# Designing a minibinder for a Bacillota glyoxalase-superfamily protein

The target is a Glyoxalase/Bleomycin resistance protein/Dioxygenase superfamily protein from Bacillota.

Target sequence: MENQIGFEGFIQIAIVVDDIGKAAETWANLFGVPVPEIRVQLPSHNPDLTYRGQPAYYGLKLAVIRAGGFVIELHEPDERPSTFREFLDKHGNGVHHLGFQVGERRDAVVGELEKMGYAMRTIGYYPGSSWTIVDSEDDLGVNLNIKPRA

Starting binder: MDEMTEEFLLSLAKKFFEVKDLIEEDGDFVFSDEKGRSFAIAKKEIKKFFKKNSPESPEFLEKLREFLKDYRDGII

All structures and changes in binding here come from computation, not measurement.

## Round 1: methionine in place of Asp33

Could you tell me whether this replacement improves the binder's affinity?

Result: No, predicted affinity drops. The binder's Asp33 rests against target Pro127, whereas the methionine variant cannot be placed reliably, leaving the cause unclear. The starting design remains the parent, the best so far.

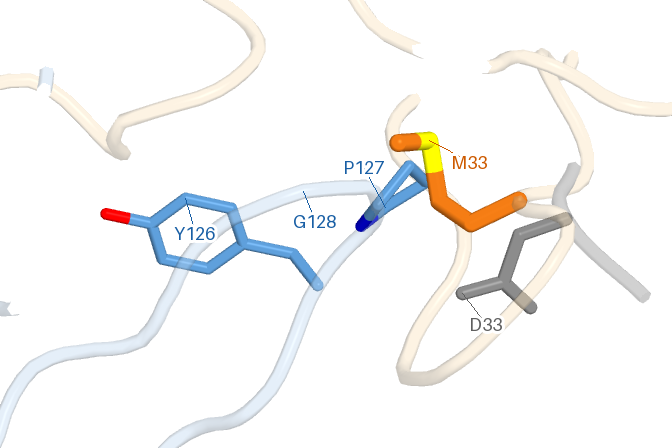
Methionine (orange) in place of Asp33 (gray), overlaid on the parent's pose, with target Tyr126, Pro127 and Gly128 (blue). In every panel, a dashed line is a polar contact in that particular model; only those that persist from model to model count as bonds in the text.

## Round 2: lysine in place of Glu18, alanine of Arg65, glutamate of Lys69, serine of Tyr71

Is the binder improved by these replacements?

Result: It appears not; modelled binding worsens. In the parent, Glu18 touches target Gly128 and Lys69 touches target Ala150. The variant's pose is uncertain, no single replacement can be blamed, and the parent stays.

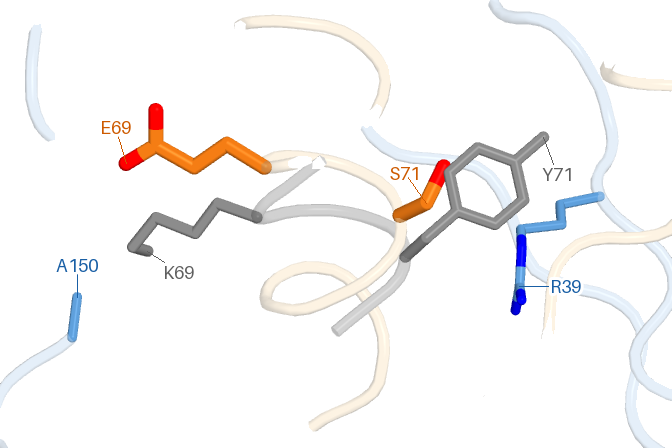
Serine in place of Tyr71 and glutamate in place of Lys69, with target Arg39 and Ala150.

## Round 3: arginine in place of Ile76

Does this replacement improve binding, or is it a liability?

Result: Neither; it is predicted to be roughly neutral. Ile76 lies against target Trp131. Arginine keeps that contact and reaches target His75 and Phe84, without evident benefit. The parent keeps isoleucine.

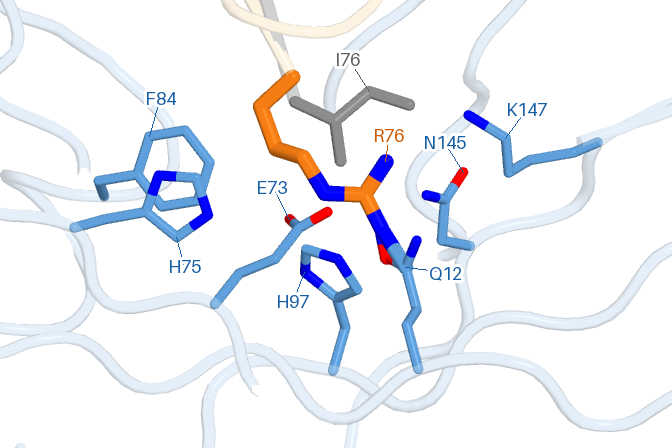
Arginine in place of Ile76, with target Glu73, His75 and Phe84.

## Round 4: aspartate in place of Glu18, isoleucine of Asp70, asparagine of Ile76

Do these replacements damage binding?

Result: They do; predicted binding suffers. Isoleucine cannot reproduce Asp70's salt bridge to target Arg66. That may contribute, though the replacements come together and yield no dependable pose. The parent stays.

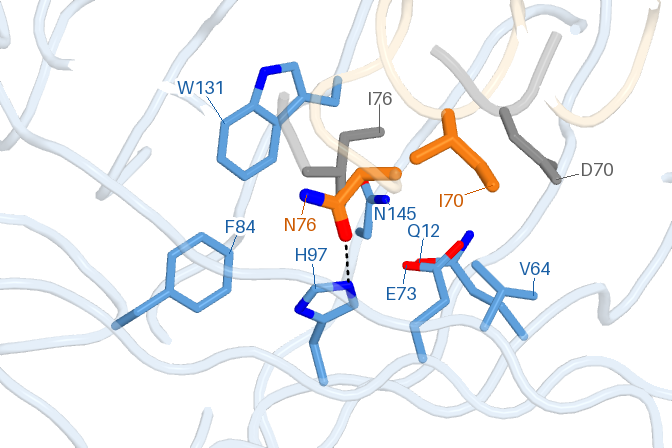
Asparagine in place of Ile76 and isoleucine in place of Asp70, with target Val64, Phe84 and Trp131.

## Round 5: histidine in place of Arg37

Could you tell me whether this replacement improves affinity?

Result: Yes, predicted affinity improves greatly. On the binder's third strand, Arg37 forms a salt bridge with target Asp48 and leans on target Tyr125 and Tyr126. Histidine keeps the tyrosine contacts, hydrogen-bonds to Asp48 and also meets target Pro47.

The compact ring may let the strand settle closer: binder Ser38 gains a backbone-to-backbone hydrogen bond with target His45. Binder Glu25 also bonds to His45, while binder Asp73 loses its bond to Tyr126. This variant becomes the parent.

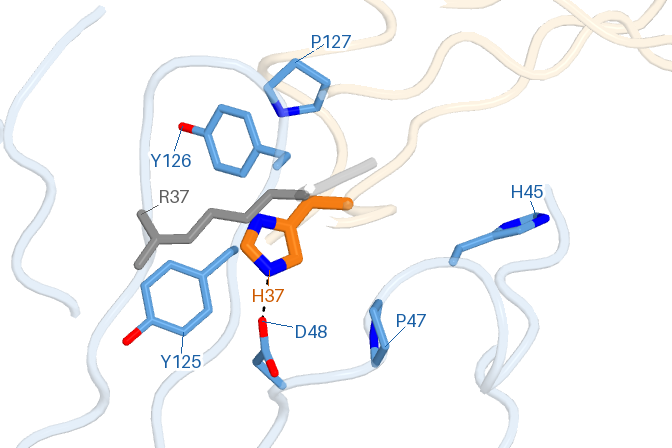
Histidine in place of Arg37, with target His45, Pro47, Asp48, Tyr125 and Tyr126.

## Round 6: serine in place of Glu18, alanine of Ser38, glutamine of Ala40, threonine of Gly74

Is the binder improved by these replacements?

Result: It appears so; computed binding strengthens. Gly74 and Ala40 only graze the target. Thr74, on the third helix, now hydrogen-bonds to target Arg39 and nestles against target Val64, while Gln40 bonds to target His45 and the backbone of target Val40. Ala38 preserves the backbone bond to His45, and Ser18 loosens the contact with target Gly128.

The added polar contacts plausibly help, though none is tested alone. All four replacements enter the parent.

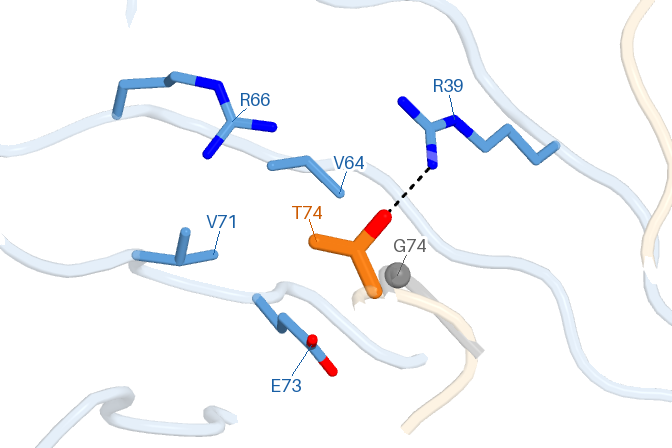
Threonine in place of Gly74, with target Arg39, Val64 and Arg66.

## Round 7: aspartate in place of Glu25, leucine of Phe31, glutamate of Asp33, arginine of Glu45

Does this combination improve binding, or is it a liability?

Result: It is a severe predicted liability. Arginine might relieve the repulsion between binder Glu45 and target Glu37, but shortening Glu25 could break its hydrogen bond to target His45. With no trustworthy pose, neither idea can be checked. The parent stays.

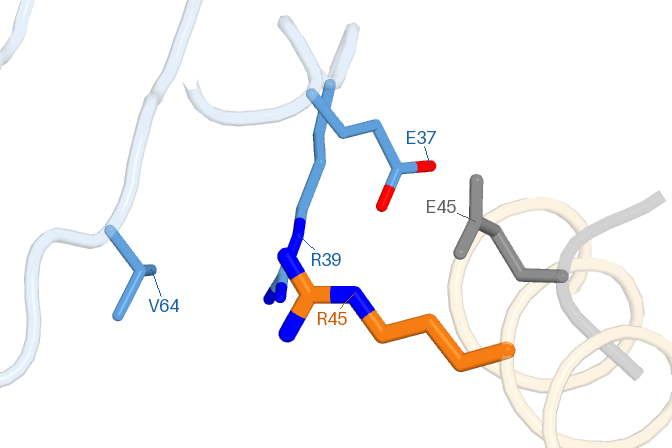
Arginine in place of Glu45, overlaid on the parent's pose, with target Glu37, Arg39 and Val64.

## Round 8: glutamine in place of Ala38, tryptophan of Arg72, isoleucine of both Asp73 and Thr74

Do these replacements damage binding?

Result: They do; modelled binding suffers badly. The parent's Arg72 hydrogen-bonds to the backbone of target Pro127, and its Thr74 to target Arg39. Hydrophobic replacements probably forfeit these bonds, although the variant's placement is unresolved. The parent stays.

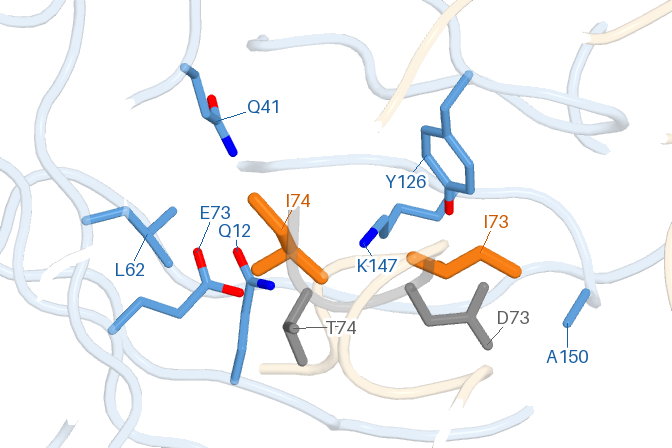
Isoleucine in place of Thr74 and Asp73, overlaid on the parent's pose, with target Leu62, Tyr126 and Lys147.

## Round 9: tyrosine in place of Phe31, alanine of Ser32, tyrosine of His37

Could you tell me whether these replacements improve affinity?

Result: No, predicted affinity drops sharply. Phe31 and Ser32 merely brush target Pro127, while His37 fits among target Pro47, Asp48, Tyr125 and Tyr126. Tyrosine may be too bulky there, but no reliable pose confirms this. The parent stays.

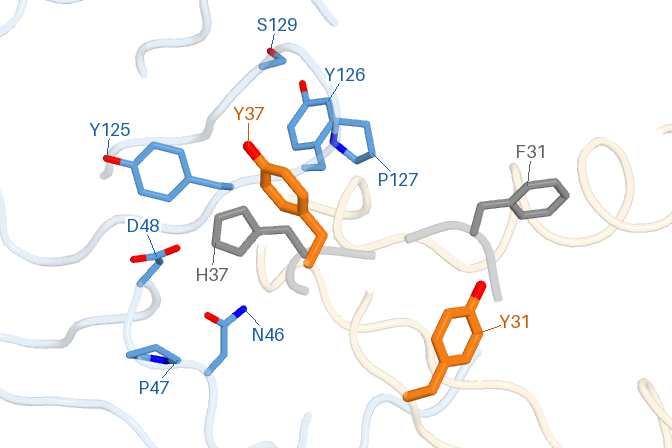
Tyrosine in place of His37 and Phe31, with target Pro47, Asp48, Tyr125 and Pro127.

## Round 10: leucine in place of Phe17, tyrosine of Asp28, glycine of Ile76

Is the binder improved by these replacements?

Result: It appears so; predicted binding strengthens. Glycine gives up Ile76's packing against target Leu60, His75, Phe84 and Trp131, but keeps the backbone bond to target Lys147 and adds another to target Gln12. A flexible terminus may reach these polar partners more easily.

Leu17 and Tyr28 only skim the target, yet may share the credit. Elsewhere, binder Asp70 gains a salt bridge to target Arg39, while binder Glu25 and Gln40 lose their bonds to target His45. This variant becomes the parent.

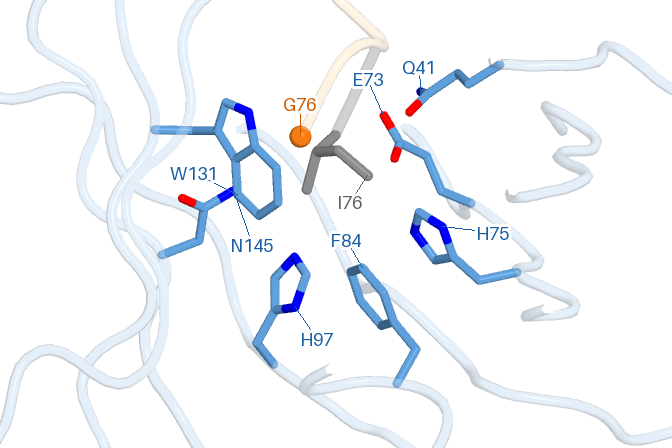
Glycine in place of Ile76, with target His75, Phe84 and Trp131.

## Round 11: tryptophan in place of Phe39, methionine of Glu45, asparagine of Asp70, arginine of Ile75

Does this combination improve binding, or is it a liability?

Result: It is a major predicted liability. Asparagine removes the charge that pairs Asp70 with target Arg39 and Arg66, and arginine puts a positive charge where Ile75 meets target Gln41 and Tyr126. Either could hurt, but the new pose is uncertain. The parent stays.

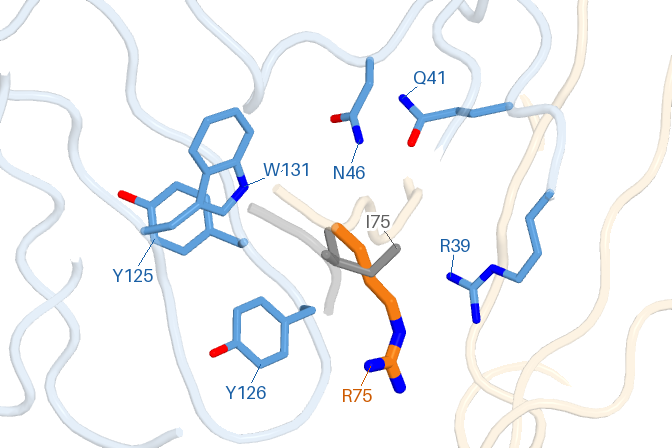
Arginine in place of Ile75, with target Arg39, Gln41 and Tyr126.

## Round 12: phenylalanine in place of Arg72

Does this replacement damage binding?

Result: It does; computed binding suffers greatly. Like arginine, phenylalanine lies against target Tyr126 and Pro127, but its ring cannot donate the hydrogen bond to Pro127's backbone. Binder Ala38 also loses its backbone bond to target His45, suggesting a wider shift that new contacts elsewhere do not offset. The parent stays.

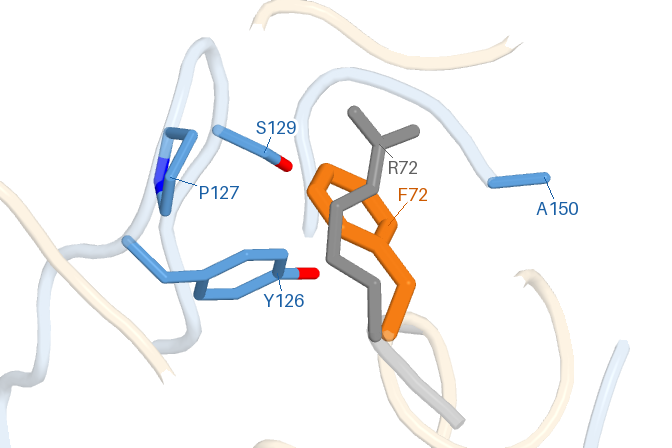
Phenylalanine in place of Arg72, with target Tyr126 and Pro127.

## Round 13: isoleucine in place of Val30, tyrosine of Phe39, proline of Glu45, leucine of Ile75

Could you tell me whether these replacements improve affinity?

Result: No, expected affinity falls steeply. The parent's Val30, Phe39 and Ile75 touch target His45, Pro127 and Tyr126, respectively. Their replacements are conservative, whereas proline could distort the binder's second helix. Without a credible pose the cause remains open, and the parent stays.

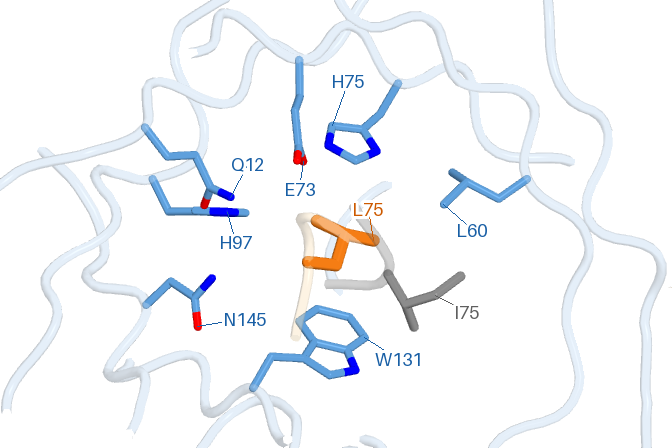
Leucine in place of Ile75, with target Leu60, His75 and Trp131.

## Round 14: glutamate in place of Arg72

Is the binder improved by this replacement?

Result: It appears not; predicted binding worsens greatly. Glutamate still touches target Tyr126 but loses the packing and hydrogen bond at target Pro127, whose carbonyl probably disfavors a nearby negative charge. Binder Ile75 also loses its hold on target Gln41 and Lys147. The parent stays.

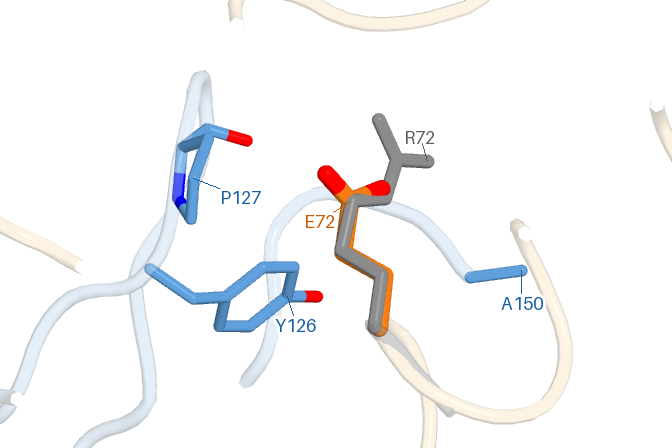
Glutamate in place of Arg72, with target Tyr126, Pro127 and Ala150.

## Round 15: methionine in place of Arg72

Does this replacement improve binding, or is it a liability?

Result: It is a predicted liability, though milder than phenylalanine or glutamate. Methionine keeps contact with target Tyr126 but not Pro127. All three replacements lose arginine's hydrogen bond, suggesting that packing alone is insufficient here. The parent stays.

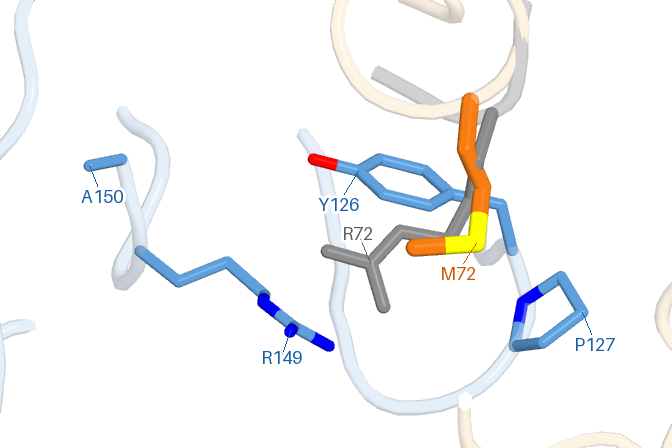
Methionine in place of Arg72, with target Tyr126, Pro127 and Arg149.

## Round 16: phenylalanine in place of Tyr28, asparagine of His37, serine of Ala42

Do these replacements damage binding?

Result: They do; modelled binding suffers. Asn37 retains histidine's packing against target Pro47, Tyr125 and Tyr126 but loses the hydrogen bond to target Asp48, a plausible cause. However, Phe28 also loses a faint contact with target Val40, and binder Ile75 its backbone bond to target Lys147. The parent stays.

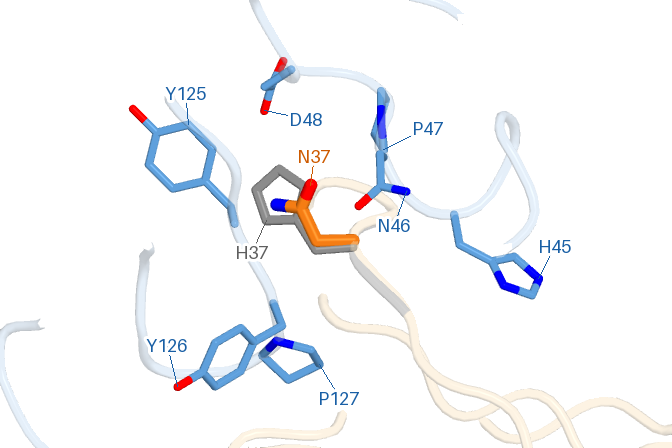
Asparagine in place of His37, with target Pro47, Asp48, Tyr125 and Tyr126.

## What the predictions favor

The best design comes from round 10 and also carries the replacements of rounds 5 and 6. It is predicted to bind far better than the start.

Final binder: MDEMTEEFLLSLAKKFLSVKDLIEEDGYFVFSDEKGHAFQIAKKEIKKFFKKNSPESPEFLEKLREFLKDYRDTIG

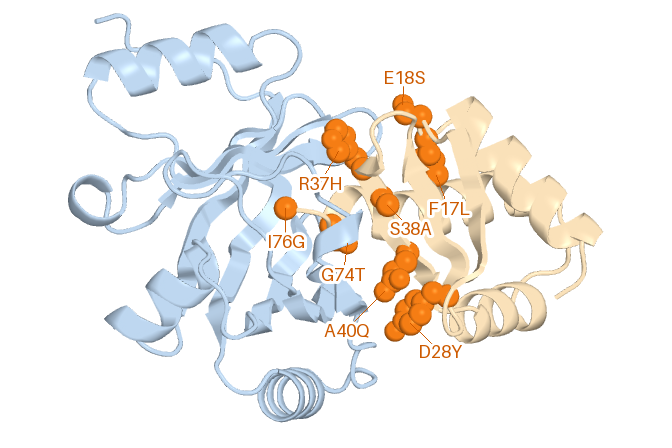
The final complex, with the target pale blue, the binder pale orange and side chains that differ from the start as orange spheres.

The clearest preferences are for binder side chains that both pack and hydrogen-bond: histidine at 37, facing target Asp48, Tyr125 and Tyr126, and arginine at 72, reaching the backbone of target Pro127.

Grouped replacements give more tentative guidance. On the binder's third strand, the predictions favor a small residue at 38, its backbone paired with target His45, and glutamine at 40. On the third helix, they favor aspartate at 70 for target Arg39 and Arg66, and threonine at 74 for target Arg39 and Val64. At the tail, they favor isoleucine at 75 and glycine at 76, whose backbones engage target Lys147.

They disfavor replacing Arg72 with side chains that cannot donate its hydrogen bond, along with combinations that exchange His37, neutralize Asp70 or put proline in the second helix.